The target is an HTH LysR-type domain-containing protein from a Clostridiales bacterium: MELEQLRHFTAAAEAGSFSAAARSLYISHSTICRSVSALEEELGVRLFERSSRDFRLTEAGEALLPQAQSLLDAAEKIKDGMKNARPAN

The starting antibody Fv, with heavy (H:) and light (L:) chains each numbered sequentially: VH: QVQLQQSGPELVRPGVSVKISCKGSGYTFKKDELHWVKQSHAKSLEWIGVFYVGLDKANYNQKFKGRATMTVDKSSSTAYMELARLTSEDSAIYYCARLVYGYDDGIPGYYWGQGTSVTVSS VL: DIVLTQSPASLAVSLGQRATISCRASESLLDADINFLNWFQQKPGQPPKLLISAASNLQSGVPARFIGSGSGTDFSLNIHPVEEDDTAMYFCQQLLRNTSTFGGGTKLEIK

This is the structural model for those sequences.
Amino acid sequence: MELEQLRHFTAAAEAGSFSAAARSLYISHSTICRSVSALEEELGVRLFERSSRDFRLTEAGEALLPQAQSLLDAAEKIKDGMKNARPAN
Amino acid sequence: QVQLQQSGPELVRPGVSVKISCKGSGYTFKKDELHWVKQSHAKSLEWIGVFYVGLDKANYNQKFKGRATMTVDKSSSTAYMELARLTSEDSAIYYCARLVYGYDDGIPGYYWGQGTSVTVSS
Amino acid sequence: DIVLTQSPASLAVSLGQRATISCRASESLLDADINFLNWFQQKPGQPPKLLISAASNLQSGVPARFIGSGSGTDFSLNIHPVEEDDTAMYFCQQLLRNTSTFGGGTKLEIK
Repeated sequence: MELEQLRHFTAAAEAGSFSAAARSLYISHSTICRSVSALEEELGVRLFERSSRDFRLTEAGEALLPQAQSLLDAAEKIKDGMKNARPAN
Repeated sequence: QVQLQQSGPELVRPGVSVKISCKGSGYTFKKDELHWVKQSHAKSLEWIGVFYVGLDKANYNQKFKGRATMTVDKSSSTAYMELARLTSEDSAIYYCARLVYGYDDGIPGYYWGQGTSVTVSS
Repeated sequence: DIVLTQSPASLAVSLGQRATISCRASESLLDADINFLNWFQQKPGQPPKLLISAASNLQSGVPARFIGSGSGTDFSLNIHPVEEDDTAMYFCQQLLRNTSTFGGGTKLEIK
């Protein structure tokens, strides 16, 4: 499981679409879709509803999201600490 | 049907700023994409940028970066676009547009405001 | 930025005949199986209205006589049969990357 996969999952969940997440992250639509699919395969669960007309998380996706956000936030705090607490711009 | 209501016409002098509002009717902005588009008198459409509400993040057309500022007030369901240092070339109709996707990204809900006329003249 | 070139700039078509509008992209808009190209109709005094997404997906409430086709860099919008209500400007738009662009527009008139 890679931090970048969690970053892609979280961005898609927060943006409300794979296309919006991809554009905001300056990556291709296919890249984010493959990254999330690889995460789903590793975890053995679906994170997004496949047959929904609305963009929705599964129960597993809803459970993962706050944990992924917390882990990504911790990673950012580690990086900021190594910069001697310089403000992020 | 989703309605986006934009603020009224603006007649301004060169060098000032204008701030255009775009209010969602009957719903709250959550995970929407809010796009801003300029339509000149030659009828051409020019993309200004997008605000990703769920990400609280904006992407700008380089041509407008530094002059245009897009914001969203979620509590009032209102998007704003402010354009600074206006010249006569900025005289145009300005649109907001809301994009909402389902899972497969192929068939968006895509809704436009009625447009806001901005005239820059002496 | 990806340049979208529409042709013709204007056309006049007899009622009941076929109108064909071309949009050519400076780079491929295809990402896996999806073409990130939209078609809009704009009638005088109105905002644009989405007709077709992803090159060929007809929007709800849009008549089936509007047909989008093409892939990669070459796209077309066909209107057959053309009706009086079709008098409008037509635009293509790409949403492939972090910025978006529009074609120059095509004016359709019914003669």

Every structure and every change in binding described here is a computed prediction, not a measurement.

## Mutant 1

H:Leu55→Tyr is predicted to be severely damaging. In the starting design, this CDR-H2 leucine rests against target Glu14 and Ala15. The mutant cannot be placed reliably on the target, so it is only an inference that tyrosine is too bulky here. The starting design remains the incumbent, the best so far.

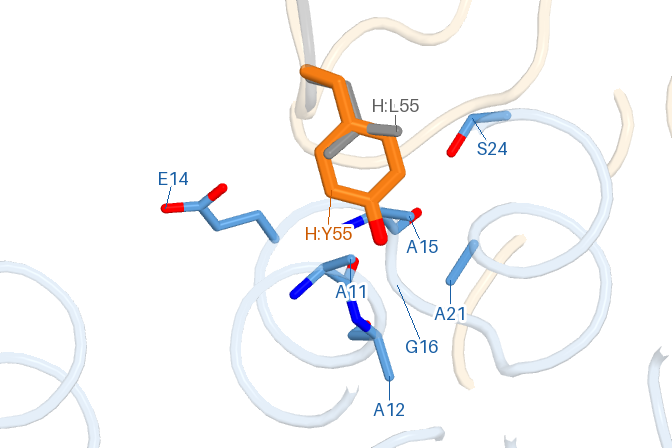
H:Leu55→Tyr overlaid on the earlier pose, with the old side chain gray, the new one orange, and target residues, including Glu14 and Ala15, blue. Here and below, any dashes link polar atoms that lie close in one sampled model; the text goes by what most predictions agree on, which may be fewer bonds.

## Mutant 2

With H:Gly106→Val, the antibody is predicted to bind better. Neither residue keeps a steady contact with the target, but the CDR-H3 neighbor H:Asp105 gains contact with target Phe18 and loses a hydrogen bond to Ser19. Valine may act indirectly, by restricting the loop's flexibility. This mutant becomes the incumbent.

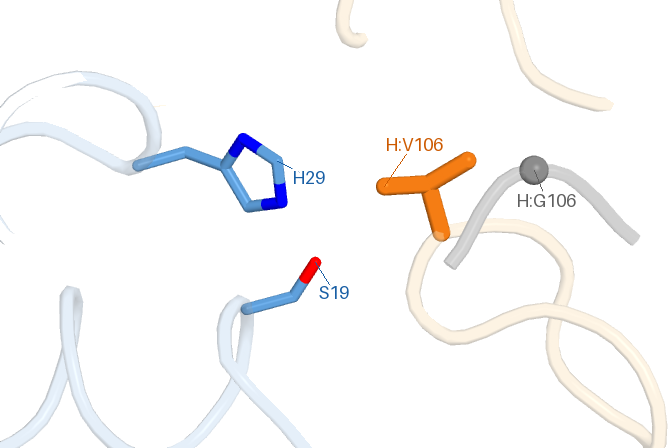
H:Gly106→Val, with target Ser19 and His29.

## Mutant 3

H:Lys31→Pro makes binding less likely, by the model. The CDR-H1 lysine hydrogen-bonds to the backbone of target Ala13 and lies along Glu14, Ala15 and Gly16. Proline, which cannot donate a hydrogen bond, reaches only Ala15 and Gly16, a plausible reason for the loss. Lysine stays.

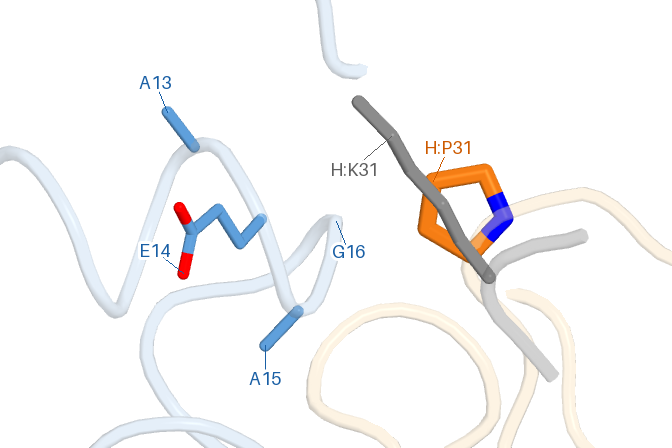
H:Lys31→Pro, with target Ala13 through Gly16.

## Mutant 4

The pair H:Glu33→Gln and L:Ile34→Pro is predicted to bind far worse and is dropped. In CDR-H1, glutamine keeps the contact with target Ala20 but reduces the salt bridge with Arg23 to a hydrogen bond. In CDR-L1, isoleucine and proline both just graze target His29. The lost charge pairing is a likely cause, though proline could also disturb its loop.

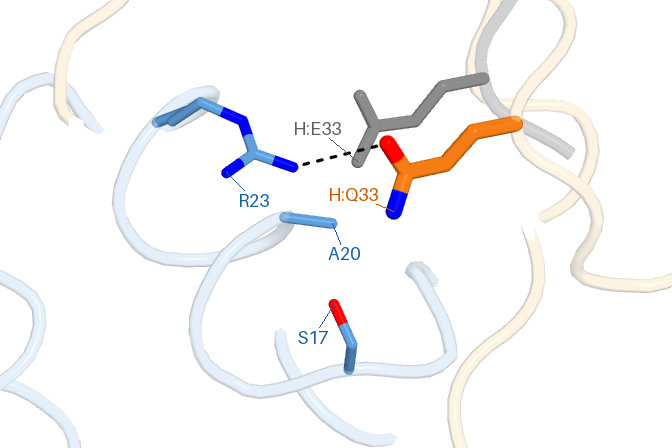
H:Glu33→Gln, with target Ser17, Ala20 and Arg23.

## Mutant 5

Combining H:Glu33→Leu with H:Gly102→Ala is predicted to be very damaging. No dependable structure of the complex emerges. Leucine cannot reproduce glutamate's salt bridge to target Arg23, while alanine adds a methyl group where CDR-H3 skims target Arg53, Asp54 and Phe55. Either could be responsible, and neither is kept.

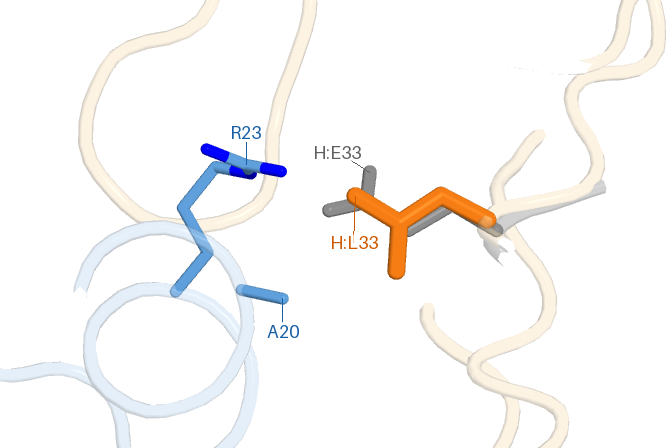
H:Glu33→Leu overlaid on the earlier pose, with target Ala20 and Arg23.

## Mutant 6

The L:Phe36→Leu mutant is predicted to bind worse than the incumbent. The CDR-L1 phenylalanine leans on target His29, whereas leucine finds no lasting partner, and L:Leu95 also loses its packing against target Arg23. The aromatic ring seems to supply the reach and flat surface that histidine needs, and it stays.

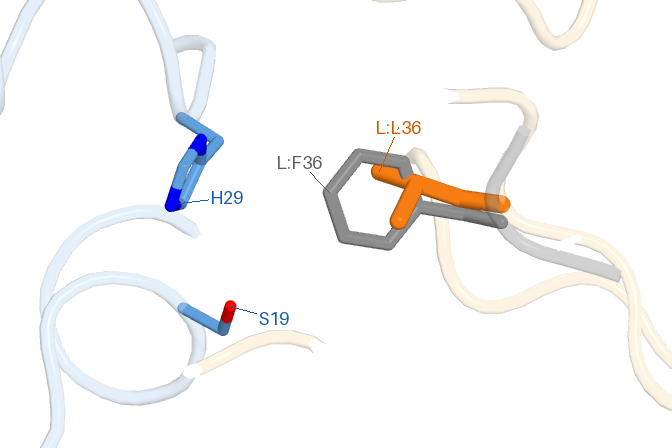
L:Phe36→Leu, with target Ser19 and His29.

## Mutant 7

By the model, H:Tyr52→His leaves the antibody much less likely to bind. The CDR-H2 tyrosine spans target Ala20 and Ser24, a helical turn apart, but histidine meets only Ala20. A smaller, more polar ring probably covers this helix face poorly. The incumbent stands.

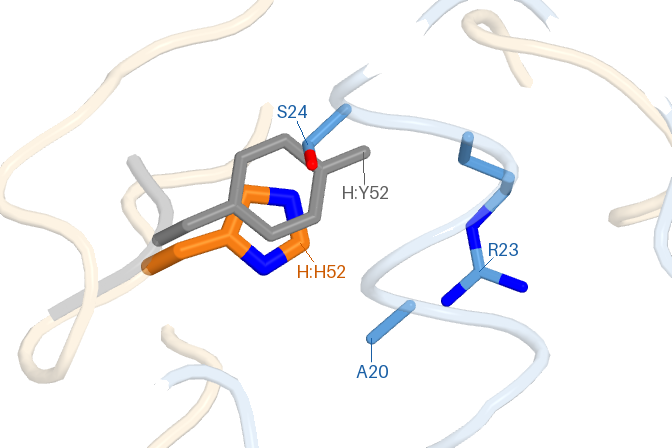
H:Tyr52→His, with target Ala20, Arg23 and Ser24.

## Mutant 8

H:Asp105→Met is predicted to be damaging. At this CDR-H3 position, methionine preserves the contacts with target Ser17 and Phe18 and adds Phe55, but a backbone hydrogen bond with Ser19 disappears. Extra hydrophobic contact apparently cannot replace a short acidic residue, a type well suited to the start of a helix. Aspartate is retained.

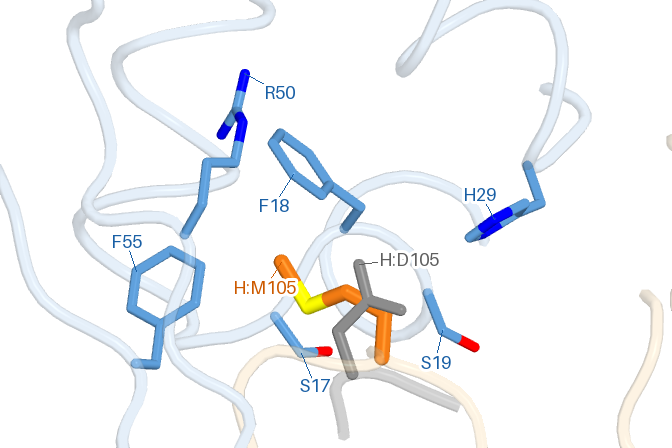
H:Asp105→Met, with target residues including Ser17, Phe18, Ser19 and Phe55.

## Mutant 9

With H:Gly54→Leu, predicted binding is far worse, so glycine stays. This CDR-H2 residue only brushes target Glu14, and the mutant yields no trustworthy arrangement to compare. The loop may depend on glycine's small size or on backbone angles that other residues adopt with difficulty.

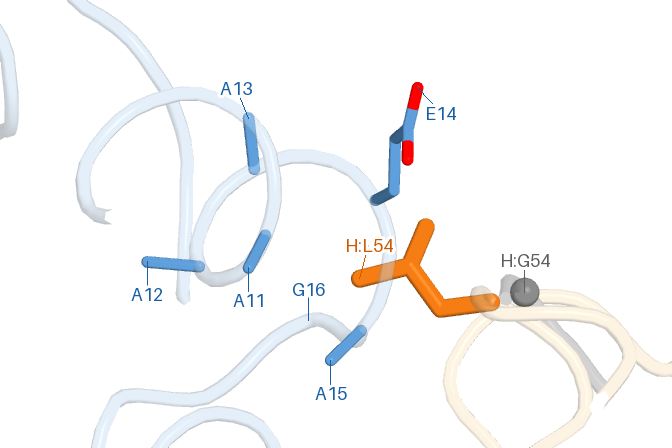
H:Gly54→Leu overlaid on the earlier pose, with target Ala11 through Gly16.

## Mutant 10

Together, H:Leu34→Ile and L:Ala32→Asp are predicted to be advantageous, and both enter the incumbent. The CDR-H1 residue has no persistent target contact before or after. In CDR-L1, aspartate settles against target Ser30, which alanine scarcely reaches. That fuller contact may help, but its effect cannot be separated from any internal adjustment caused by isoleucine.

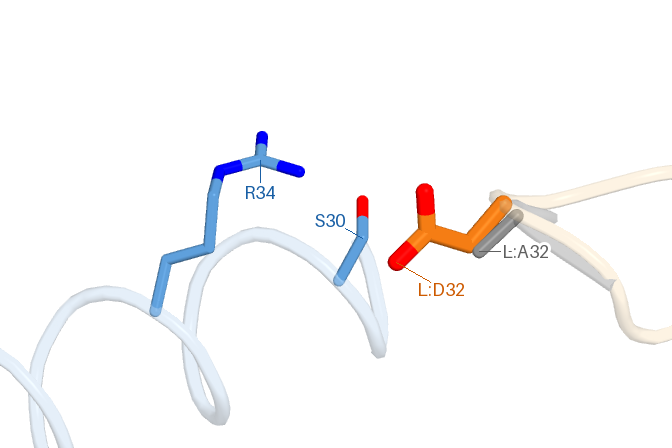
L:Ala32→Asp, with target Ser30 and Arg34.

## Mutant 11

The L:Leu95→Gln mutant is less likely to bind, by the model, and is set aside. The CDR-L3 leucine sits against target Arg23, while glutamine makes only glancing contact. A new backbone hydrogen bond between H:Tyr103 and target Ser51 does not compensate, suggesting that leucine's fit beside the arginine matters.

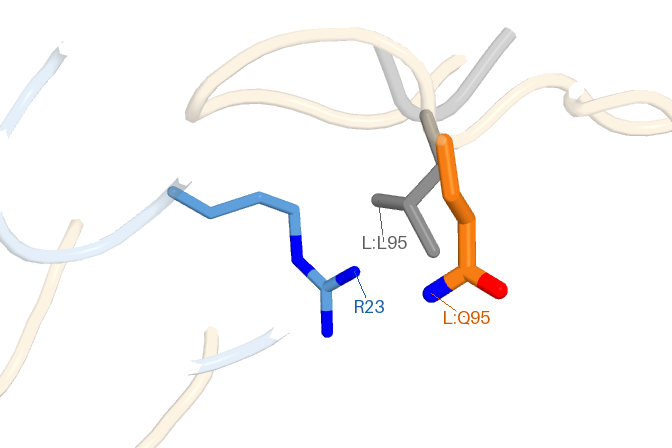
L:Leu95→Gln, with target Arg23.

## Mutant 12

H:Tyr52→Phe with L:Leu95→Trp is predicted to bind worse. Phenylalanine still meets target Ala20 but, lacking the hydroxyl, loses the hydrogen bond to Arg23, along with the Ser24 contact. Tryptophan lies against Arg23 and adds a backbone hydrogen bond to it, yet the H:Glu33 salt bridge vanishes. The pair seems to upset the network around the arginine, and neither change is adopted.

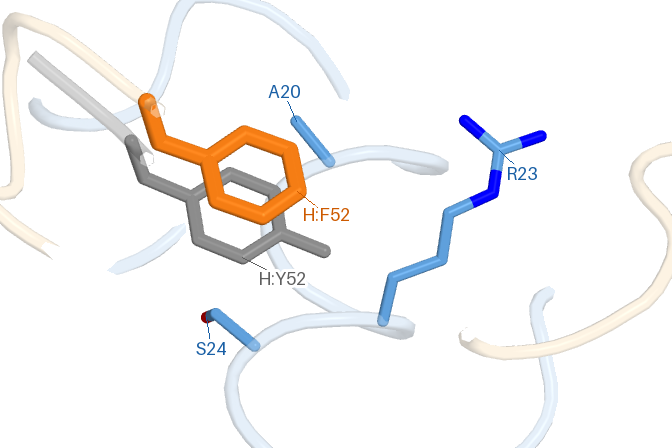
H:Tyr52→Phe, with target Ala20, Arg23 and Ser24.

## Mutant 13

L:Thr99→Pro makes binding more likely, by the model, and is carried forward. Neither residue engages the target steadily. The CDR-L3 neighbor L:Asn98, however, trades contact with target Tyr26 for a hydrogen bond to the Arg23 backbone. Farther off, H:Leu55 reaches target Ala11, and H:Asp105 hydrogen-bonds to target Ser17. Proline may hold its loop in a favorable shape.

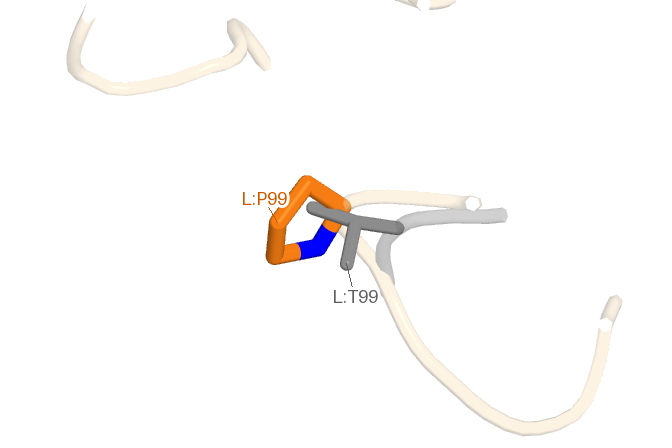
L:Thr99→Pro, with no target residue near enough to draw.

## Mutant 14

Pairing H:Tyr52→Trp with H:Tyr101→Ala is predicted to be damaging. Both tyrosines hydrogen-bond to target Arg23, and neither replacement does. Tryptophan lies against target Arg23 and Ser24 but leaves Ala20, while the CDR-H3 alanine gives up Ser17 and only grazes Gly16 and Phe55. The missing hydroxyls may explain the result, though each change's share is unknown. Both tyrosines stay.

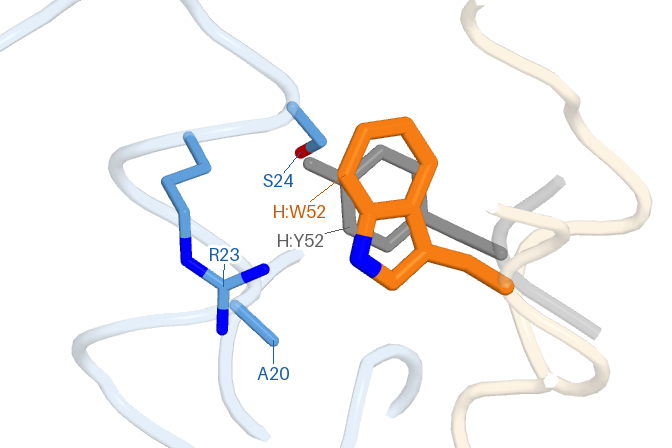
H:Tyr52→Trp, with target Ala20, Arg23 and Ser24.

## Mutant 15

The H:Gly54→Asn mutant is predicted to bind much worse and is discarded. Asparagine actually engages target Glu14 more closely, hydrogen-bonding to its backbone, but H:Asp105 loses its packing and hydrogen bond with target Phe18. Since leucine also fares badly here, the likely requirement is glycine itself, whatever the replacement's polarity.

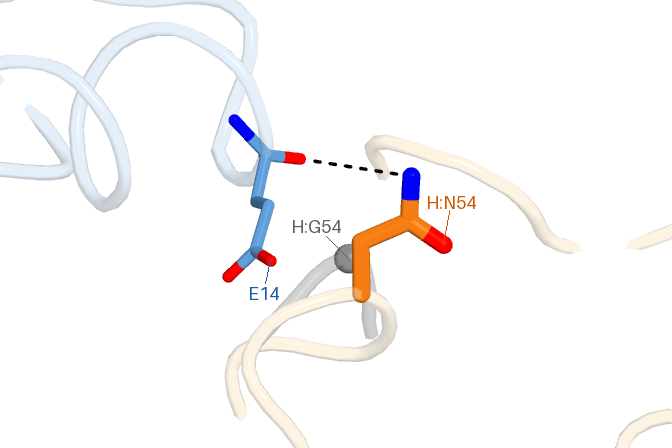
H:Gly54→Asn, with target Glu14.

## Mutant 16

With L:Asp32→Gly and L:Leu95→Val, the antibody is less likely to bind, by the model. In the incumbent, the aspartate hydrogen-bonds to target His29 and rests on Ser30, whereas glycine retains only a faint Ser30 contact. Leucine is by now marginal to target Arg23, as is valine. The contacts point toward the lost aspartate without proving it responsible. The incumbent is unchanged.

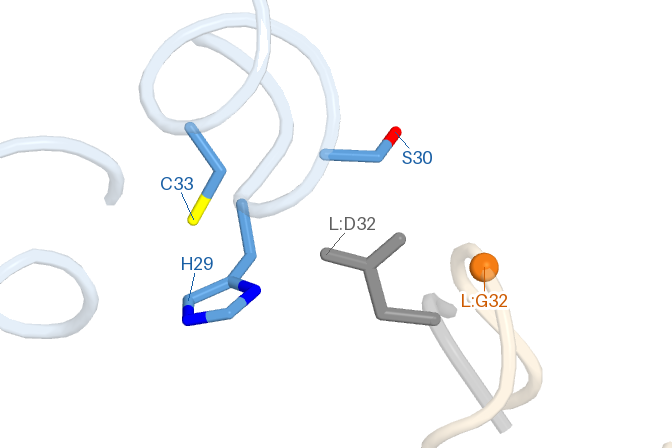
L:Asp32→Gly, with target His29, Ser30 and Cys33.

## Mutant 17

L:Leu96→Val is predicted to be tolerated, with no clear gain or loss. Both side chains merely skirt target Arg23, so shortening this CDR-L3 residue probably removes little of use. The incumbent keeps leucine.

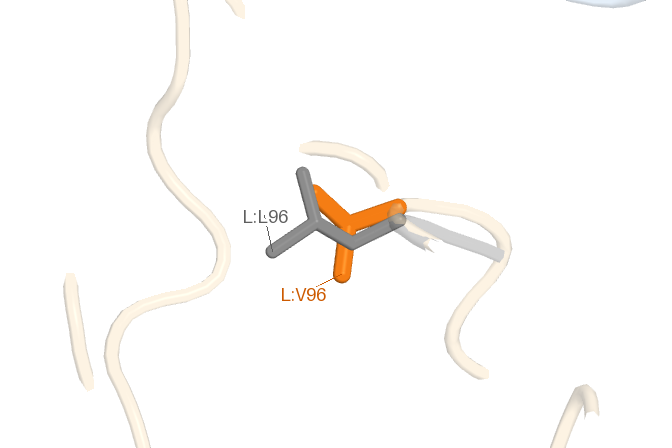
L:Leu96→Val, with no target residue near enough to draw.

## What the predictions favor

The best design is mutant 13, which carries H:Leu34→Ile, H:Gly106→Val, L:Ala32→Asp and L:Thr99→Pro. It is predicted to bind far better than the starting antibody, and its interface is modelled with confidence.

Its sequence is: VH: QVQLQQSGPELVRPGVSVKISCKGSGYTFKKDEIHWVKQSHAKSLEWIGVFYVGLDKANYNQKFKGRATMTVDKSSSTAYMELARLTSEDSAIYYCARLVYGYDDVIPGYYWGQGTSVTVSS VL: DIVLTQSPASLAVSLGQRATISCRASESLLDDDINFLNWFQQKPGQPPKLLISAASNLQSGVPARFIGSGSGTDFSLNIHPVEEDDTAMYFCQQLLRNPSTFGGGTKLEIK

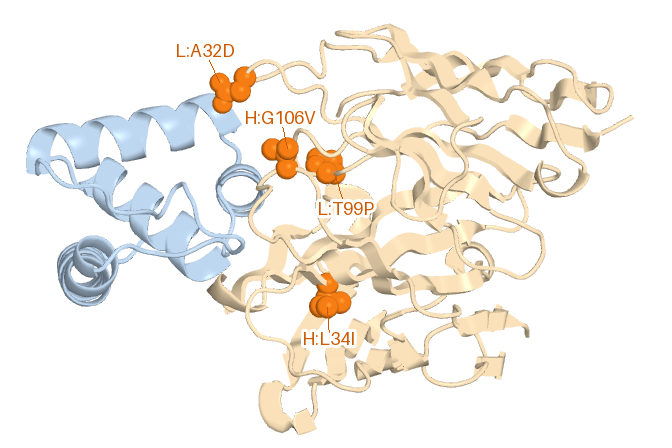
The whole final complex, with the target pale blue, the antibody pale orange, and side chains that differ from the start as orange spheres.

The predictions favor a binder that surrounds target Arg23, with an acid at H:Glu33 and tyrosine hydroxyls at H:Tyr52 and H:Tyr101, while L:Asn98 bonds to its backbone. Beside it, L:Leu95 fares better than glutamine. The target stretch from Ala11 to Gly16 suits a hydrogen-bond donor at H:Lys31 and a medium aliphatic side chain at H:Leu55. Target Ser17 to Ser19 favors the short acid H:Asp105, and target His29 and Ser30 are met by the aromatic L:Phe36 and the acids L:Asp31 and L:Asp32.

The model argues against adding a side chain at H:Gly54, shrinking the rings at H:Tyr52 or L:Phe36, or trading polar anchors for hydrophobic bulk. Removing the charge of H:Glu33 also looks costly, though it is tested only alongside other changes. The predicted gains leave the main contacts in place and come from beside them, notably from residues that may stiffen a loop, such as H:Val106 and L:Pro99.